# Reading mutations in a minibinder for an ABM domain-containing protein

Target, an ABM domain-containing protein from Dothideomycetes: MAEIEIIAIMKPKPGKAGRVQELLADMSKHVQANEPGTLKYHLQVETKGDAPSIFVLERYKDKASLGAHGSSPEFKAFQKTLAKEGLLAEFKVYYTKGFGGFASRL

Starting binder: MSLDEQAEELLKKIEEEKDEDIINITYTFKDGDYTMTVHIFGPGDGLPPVGVILIPSKDKKVNRKIRRAMKKALRKYNKDYWDDLFDD

Every structure and every change in binding described here comes from computation, not measurement.

## D45N/I53K

Q: Can you tell whether D45N/I53K damages the interface?

A: Yes, predicted binding suffers greatly. In the starting binder, D45 forms a salt bridge with the target's K63, and I53 rests against its F91. The variant cannot be placed reliably, so its contacts are unknown. Removing an attractive charge and putting lysine beside an aromatic ring could both be costly. The starting design remains the template, the best design so far and the base for new mutations.

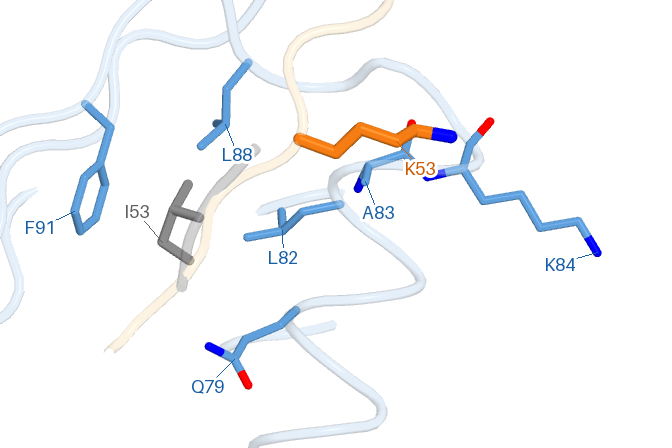
I53K, overlaid on the earlier design's pose near target L82, L88 and F91, with the old side chain gray, the new one orange and target residues blue. The close-ups each come from a single predicted structure, whose polar contacts are dashed; the discussion ignores those that don't recur across predictions.

## I22L/F41L

Q: What is I22L/F41L likely to do to binding?

A: It is predicted to enhance it. The binder's L22 keeps isoleucine's contact with target Y95 and also reaches I4, while L41 meets target F91 and V93 as phenylalanine did. The wider hydrophobic contact may outweigh small losses around target K63 and Y95, though neither mutation is tested alone. Both enter the template.

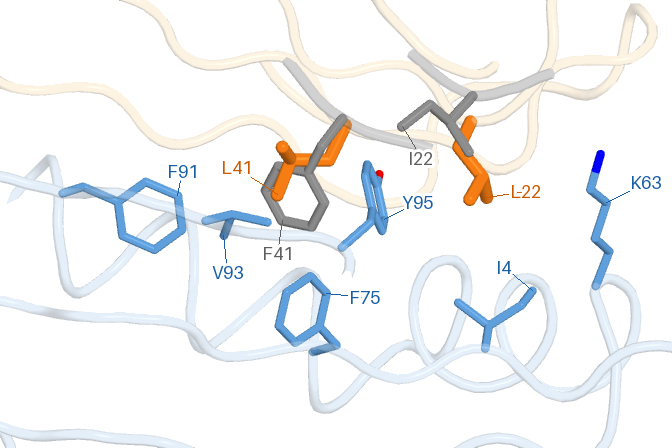
I22L and F41L with target I4, F91, V93 and Y95.

## G42L/P43R/V50M/P56V

Q: Does G42L/P43R/V50M/P56V compromise recognition of the target?

A: Yes, modelled recognition is badly compromised. Binder positions 42 and 43 lose their backbone hydrogen bonds to target Y95 and K63, and the binder's D45 loses its salt bridge. M50 and V56 add packing against target G70 and A83, apparently too little to compensate. Glycine and proline have unusual backbone preferences, which may help shape this strand.

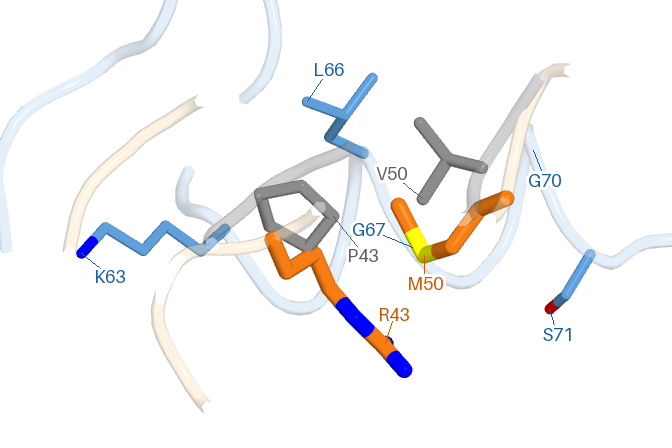
V50M and P43R near target K63, L66, G67 and G70.

## D21T/D45G/L54V/I55F

Q: In your opinion, does D21T/D45G/L54V/I55F push predicted affinity up or down?

A: Down. Replacing the two aspartates removes both salt bridges to target K63, and V54 only grazes target A83. The larger F55 adds contacts with target A89 and F91, but the lost charge pairing may matter more.

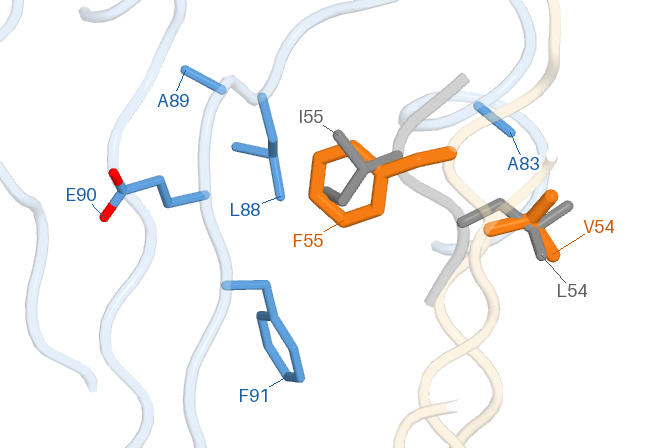
I55F and L54V beside target A83, L88, E90 and F91.

## V50T/I55T

Q: Is the V50T/I55T variant expected to bind more strongly than the template?

A: No, it is predicted to be weaker. Binder position 50 trades target L66 for G70, and position 55 lets go of target L88 and E90. Threonine is smaller and more polar than isoleucine, so it plausibly covers the target's L88 less well.

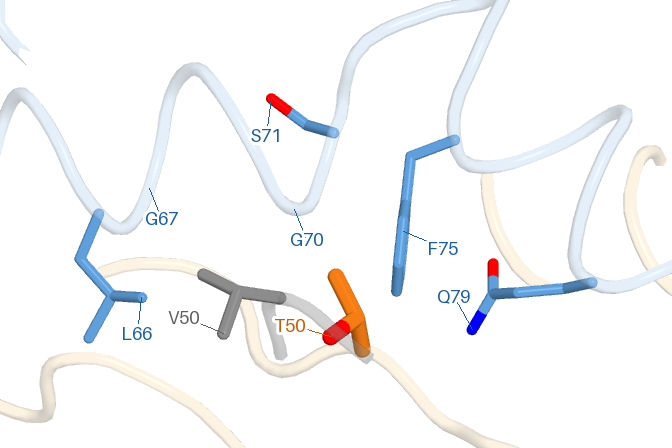
V50T among target L66, G67, G70 and F75.

## H39Q/D45F/V50P/I53V

Q: Would you say H39Q/D45F/V50P/I53V harms the interface?

A: Yes, binding is expected to suffer. V53 still meets target F91, but the binder's Q39 and L41 no longer pack there, and F45 cannot pair with target K63. P50 leaves target L66. Proline lacks a backbone NH and may distort the strand, which would fit the binder's V52 losing its hydrogen bond to target Q79.

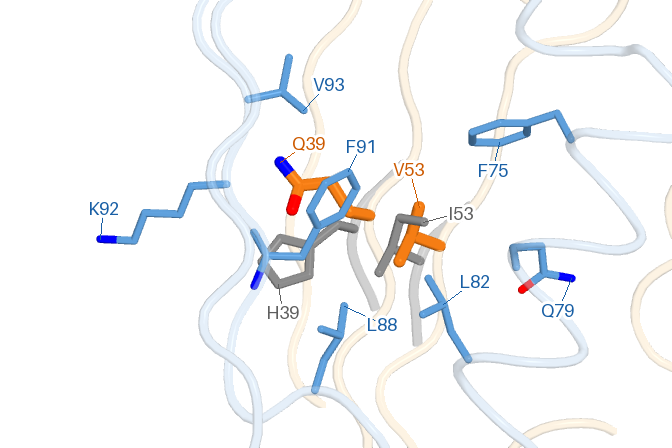
I53V and H39Q around target L82, F91 and K92.

## D21E/G42D/Y81F/D87K

Q: What effect on binding would you expect from D21E/G42D/Y81F/D87K?

A: A large decline is predicted. E21 still touches target K63 but forms no salt bridge, and D42 loses glycine's backbone hydrogen bond to target Y95. Binder positions 81 and 87 make only glancing contact before and after, so the first two mutations seem the likelier causes.

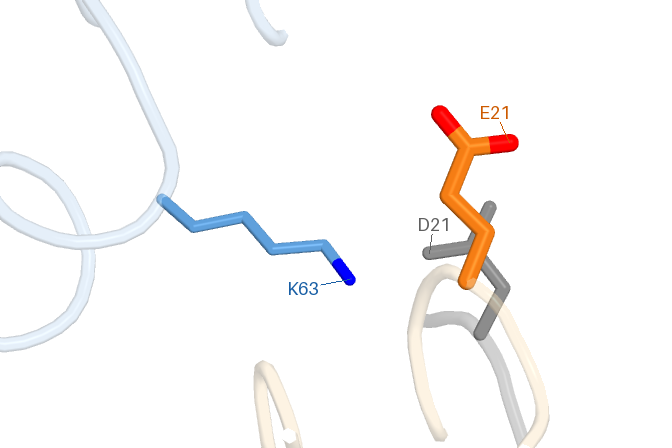
D21E next to target K63.

## H39S/V52A/I53A/D87N

Q: Does H39S/V52A/I53A/D87N impair recognition of the target?

A: Yes, computed recognition worsens. S39 and A53 still reach target F91, though with less surface to offer, and A52 loses the backbone hydrogen bond to target Q79. N87 stays peripheral. Packing on target L66 and A83 also fades, suggesting that trimming several strand side chains loosens the sheet's fit.

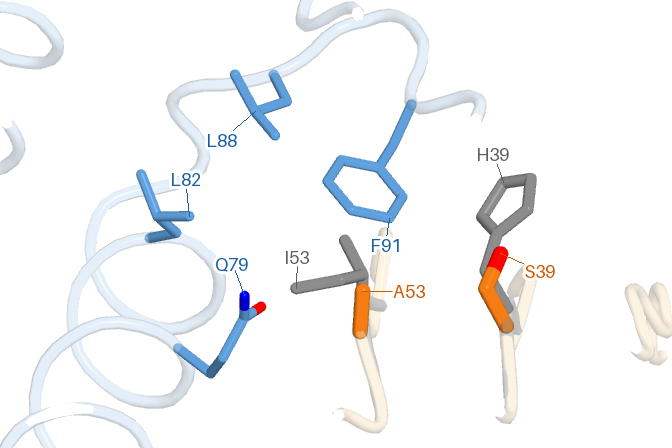
I53A and H39S near target Q79, L82, L88 and F91.

## L22R/D45E/V52S/I53Y

Q: Which way do you think L22R/D45E/V52S/I53Y moves predicted affinity?

A: Sharply down. Y53 reaches beyond target F91 to M10, F75, Q79 and L82, yet other binder residues lose their hold on target L66, A83 and L88, perhaps because the bulky ring props the strand away. R22 brings a positive charge close to the target's positive K63. The binder's E45 and S52 preserve the salt bridge and backbone bond at their positions.

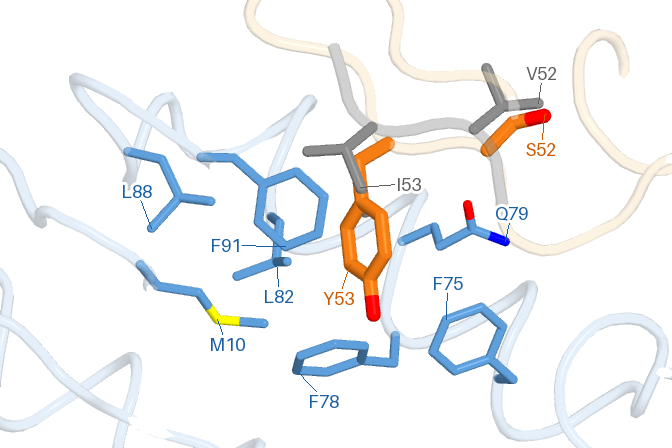
I53Y and V52S with target M10, F75, Q79, L82 and F91.

## N24L/V52A

Q: Should N24L/V52A give a stronger predicted binder than the template?

A: No, a weaker one. The binder's N24 hydrogen-bonds to the backbone of target V93. Leucine lies against target V93 and Y95, but its side chain cannot supply that bond. A52 keeps its backbone bond to target Q79, while binder L41, V50 and L54 each lose packing. Either kind of loss could contribute.

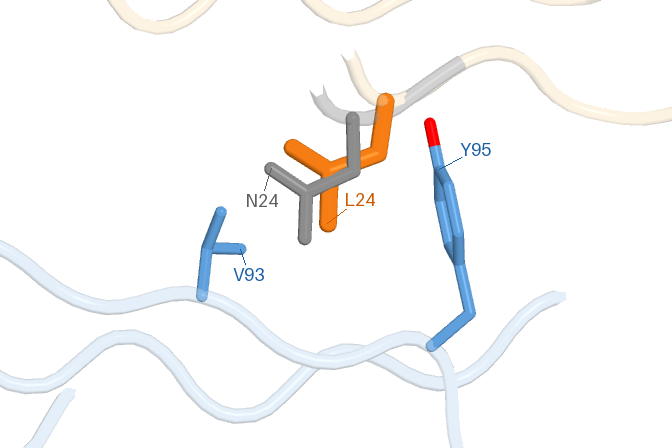
N24L beside target V93 and Y95.

## L22E/I23V/H39Q/I53V

Q: Can you judge whether L22E/I23V/H39Q/I53V damages the interface?

A: Yes, predicted binding suffers severely. In the template, these positions pack against target I4, Y95 and F91 and make a backbone bond to Y95. The variant settles into no trustworthy arrangement, so contacts cannot explain the result. A charged glutamate on the hydrophobic patch is one possible cause.

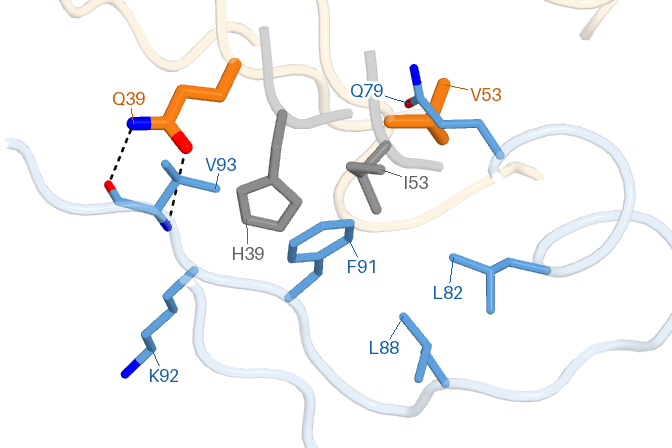
I53V and H39Q with target L82, F91 and K92.

## H39N/L41W/V50T/L54V

Q: What is H39N/L41W/V50T/L54V likely to do to binding?

A: It is predicted to strengthen it. W41 retains target F91 and V93 and extends to I6, while T50 touches target G70 as well as L66. N39 and V54 maintain the contacts with target F91 and A83. Tryptophan's broad ring may fill the hydrophobic surface better, but no mutation is isolated, and all four join the template. V50T and L54V appear earlier in losing variants, so a group's result need not apply to each member.

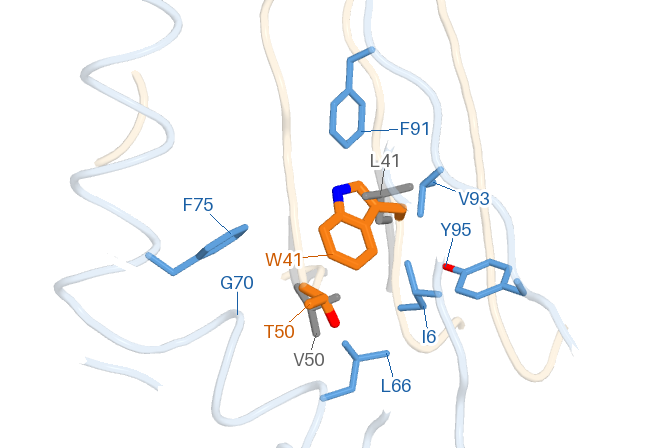
L41W and V50T among target I6, L66, G70, F91 and V93.

## T50I/V52F

Q: Does T50I/V52F compromise recognition of the target?

A: Yes, modelled recognition deteriorates greatly. I50 adds a contact with target G67, and F52 keeps the backbone bond to target Q79. However, binder V54 and P56 lose packing on target A83 and G86, and binder D84 loses its salt bridge to target K80. Extra bulk may disturb how the strand sits, though these changes hardly explain so large a drop.

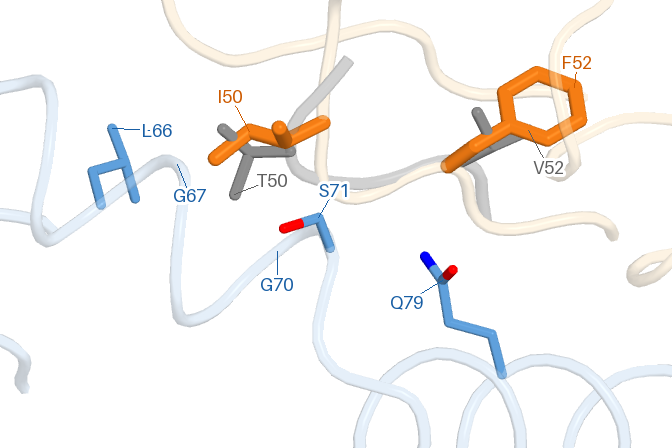
T50I and V52F near target L66, G67, G70 and Q79.

## I23L/P43Q/D45E/D87E

Q: Would you expect I23L/P43Q/D45E/D87E to raise or lower computed affinity?

A: Neither, it seems, and the template stays as it is. L23 keeps the backbone bond to target Y95, and the two glutamates preserve the salt bridges to target K63 and K80. Q43 exchanges packing on target K63 and L66 for G67. Conserving the polar interactions probably explains why little changes.

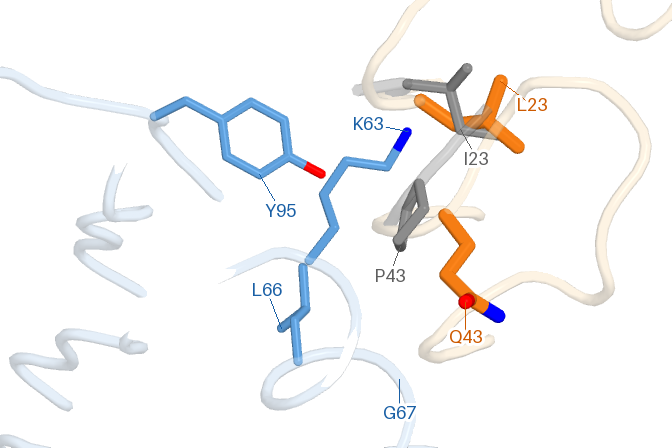
P43Q and I23L with target K63, L66, G67 and Y95.

## L22M/N24L

Q: Is the L22M/N24L variant predicted to bind more tightly than the template?

A: No, less tightly. M22 covers target I4 and Y95 as leucine does. L24 again replaces a hydrogen bond to the target's V93 backbone with simple packing, and the binder's W41 slips off target I6. Two declines involving N24L suggest that the bond matters, although each includes another mutation.

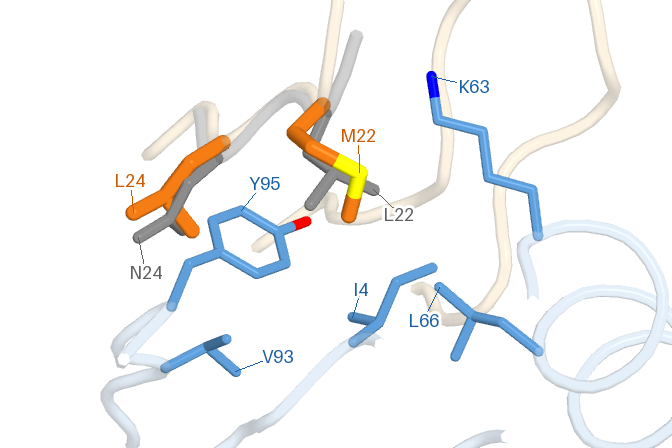
L22M and N24L beside target I4, V93 and Y95.

## V52L/D88T

Q: Could you say whether V52L/D88T hurts the interface?

A: Yes, binding is expected to weaken. L52 keeps the backbone bond to target Q79, and T88 brushes target K80 where aspartate has no lasting contact. Elsewhere, binder Y81 leaves target K76, and binder D84 loses a backbone bond to target K80 but gains a salt bridge to K76. These mixed changes offer no clear explanation.

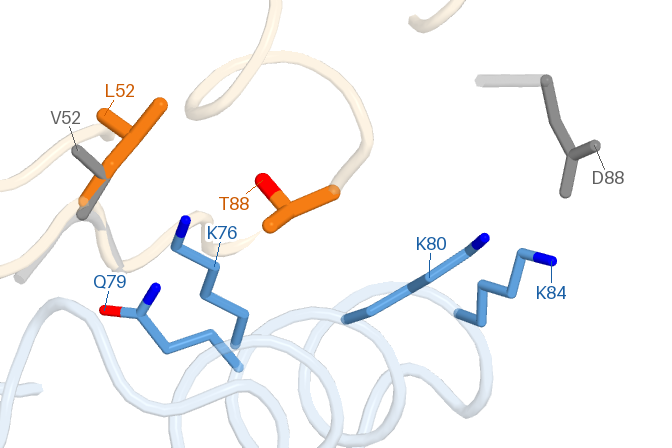
V52L and D88T near target K76, Q79 and K80.

## D21R/P43K/V54L/I55V

Q: How is D21R/P43K/V54L/I55V likely to affect binding?

A: It is predicted to diminish it. R21 gives up a salt bridge to target K63, and K43 places another positive charge against that lysine. L54 and V55 retain their target partners, A83 and the stretch from L88 to E90, so unfavorable charge is the more apparent explanation.

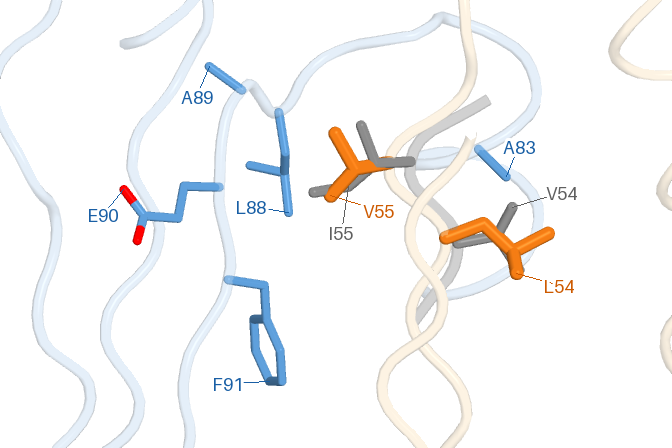
I55V and V54L with target A83, L88, A89 and E90.

## T50K/V52Q/I55E/D88W

Q: Does T50K/V52Q/I55E/D88W undermine recognition of the target?

A: Yes, predicted recognition falls steeply. The binder shifts, and its W41 loses target I6 and F91. K50 gains a hydrogen bond to target Q79, but Q52 loses the backbone bond there. E55 gives up the packing along target L88 to E90, and W88 finds no stable partner. Long polar side chains probably suit this closely packed strand poorly.

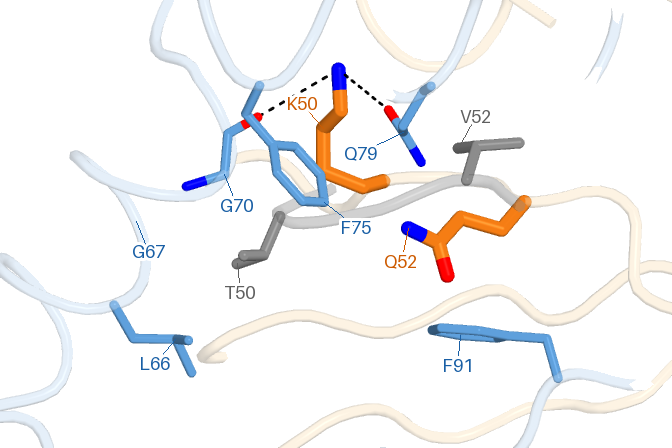
T50K and V52Q among target G70, F75, Q79 and F91.

## The design and its interface

The best design overall carries I22L/H39N/F41W/V50T/L54V and is predicted to bind far better than the starting binder.

Its sequence: MSLDEQAEELLKKIEEEKDEDLINITYTFKDGDYTMTVNIWGPGDGLPPTGVIVIPSKDKKVNRKIRRAMKKALRKYNKDYWDDLFDD

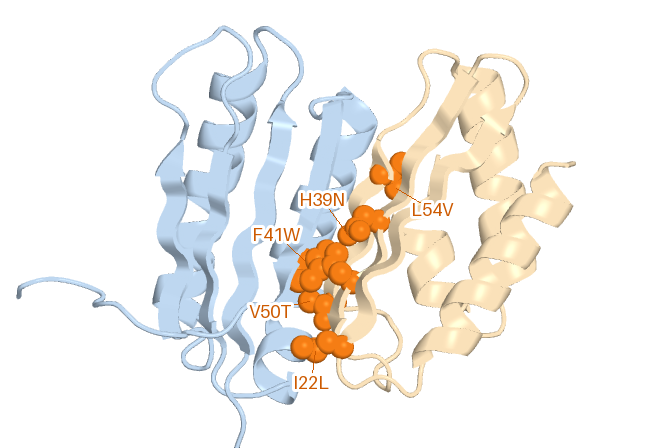
The whole final complex, with the target pale blue, the binder pale orange and side chains that differ from the start as orange spheres.

Because every variant combines mutations, preferences at single positions are inferences. The predictions favor hydrophobic cover for the target's strands: leucine at binder position 22 against I4 and Y95, tryptophan at 41 across I6, F91 and V93, and isoleucine at 53 on F91, with asparagine accepted nearby at 39. Moderate sizes suit the rest of the binder's face, with T50 against target L66 and G70, V54 on A83, and I55 along L88 to E90.

They also favor keeping the surrounding hydrogen bonds: from the binder's backbone at 23 and G42 to target Y95, from N24 to the target's V93 backbone, and from the V52 backbone to target Q79. Acidic binder residues complement the target's lysines, with 21 and 45 facing K63, and 84 and 87 facing K80. Glutamate appears acceptable at 45 and 87.

The predictions disfavor removing the acids around target K63 or adding positive charge there, placing charges at binder positions 22, 50, 53 or 55, and replacing the binder's N24, G42, V52, I53 or I55. A larger side chain looks useful only when it reaches more of the target while leaving most of the neighboring contacts in place.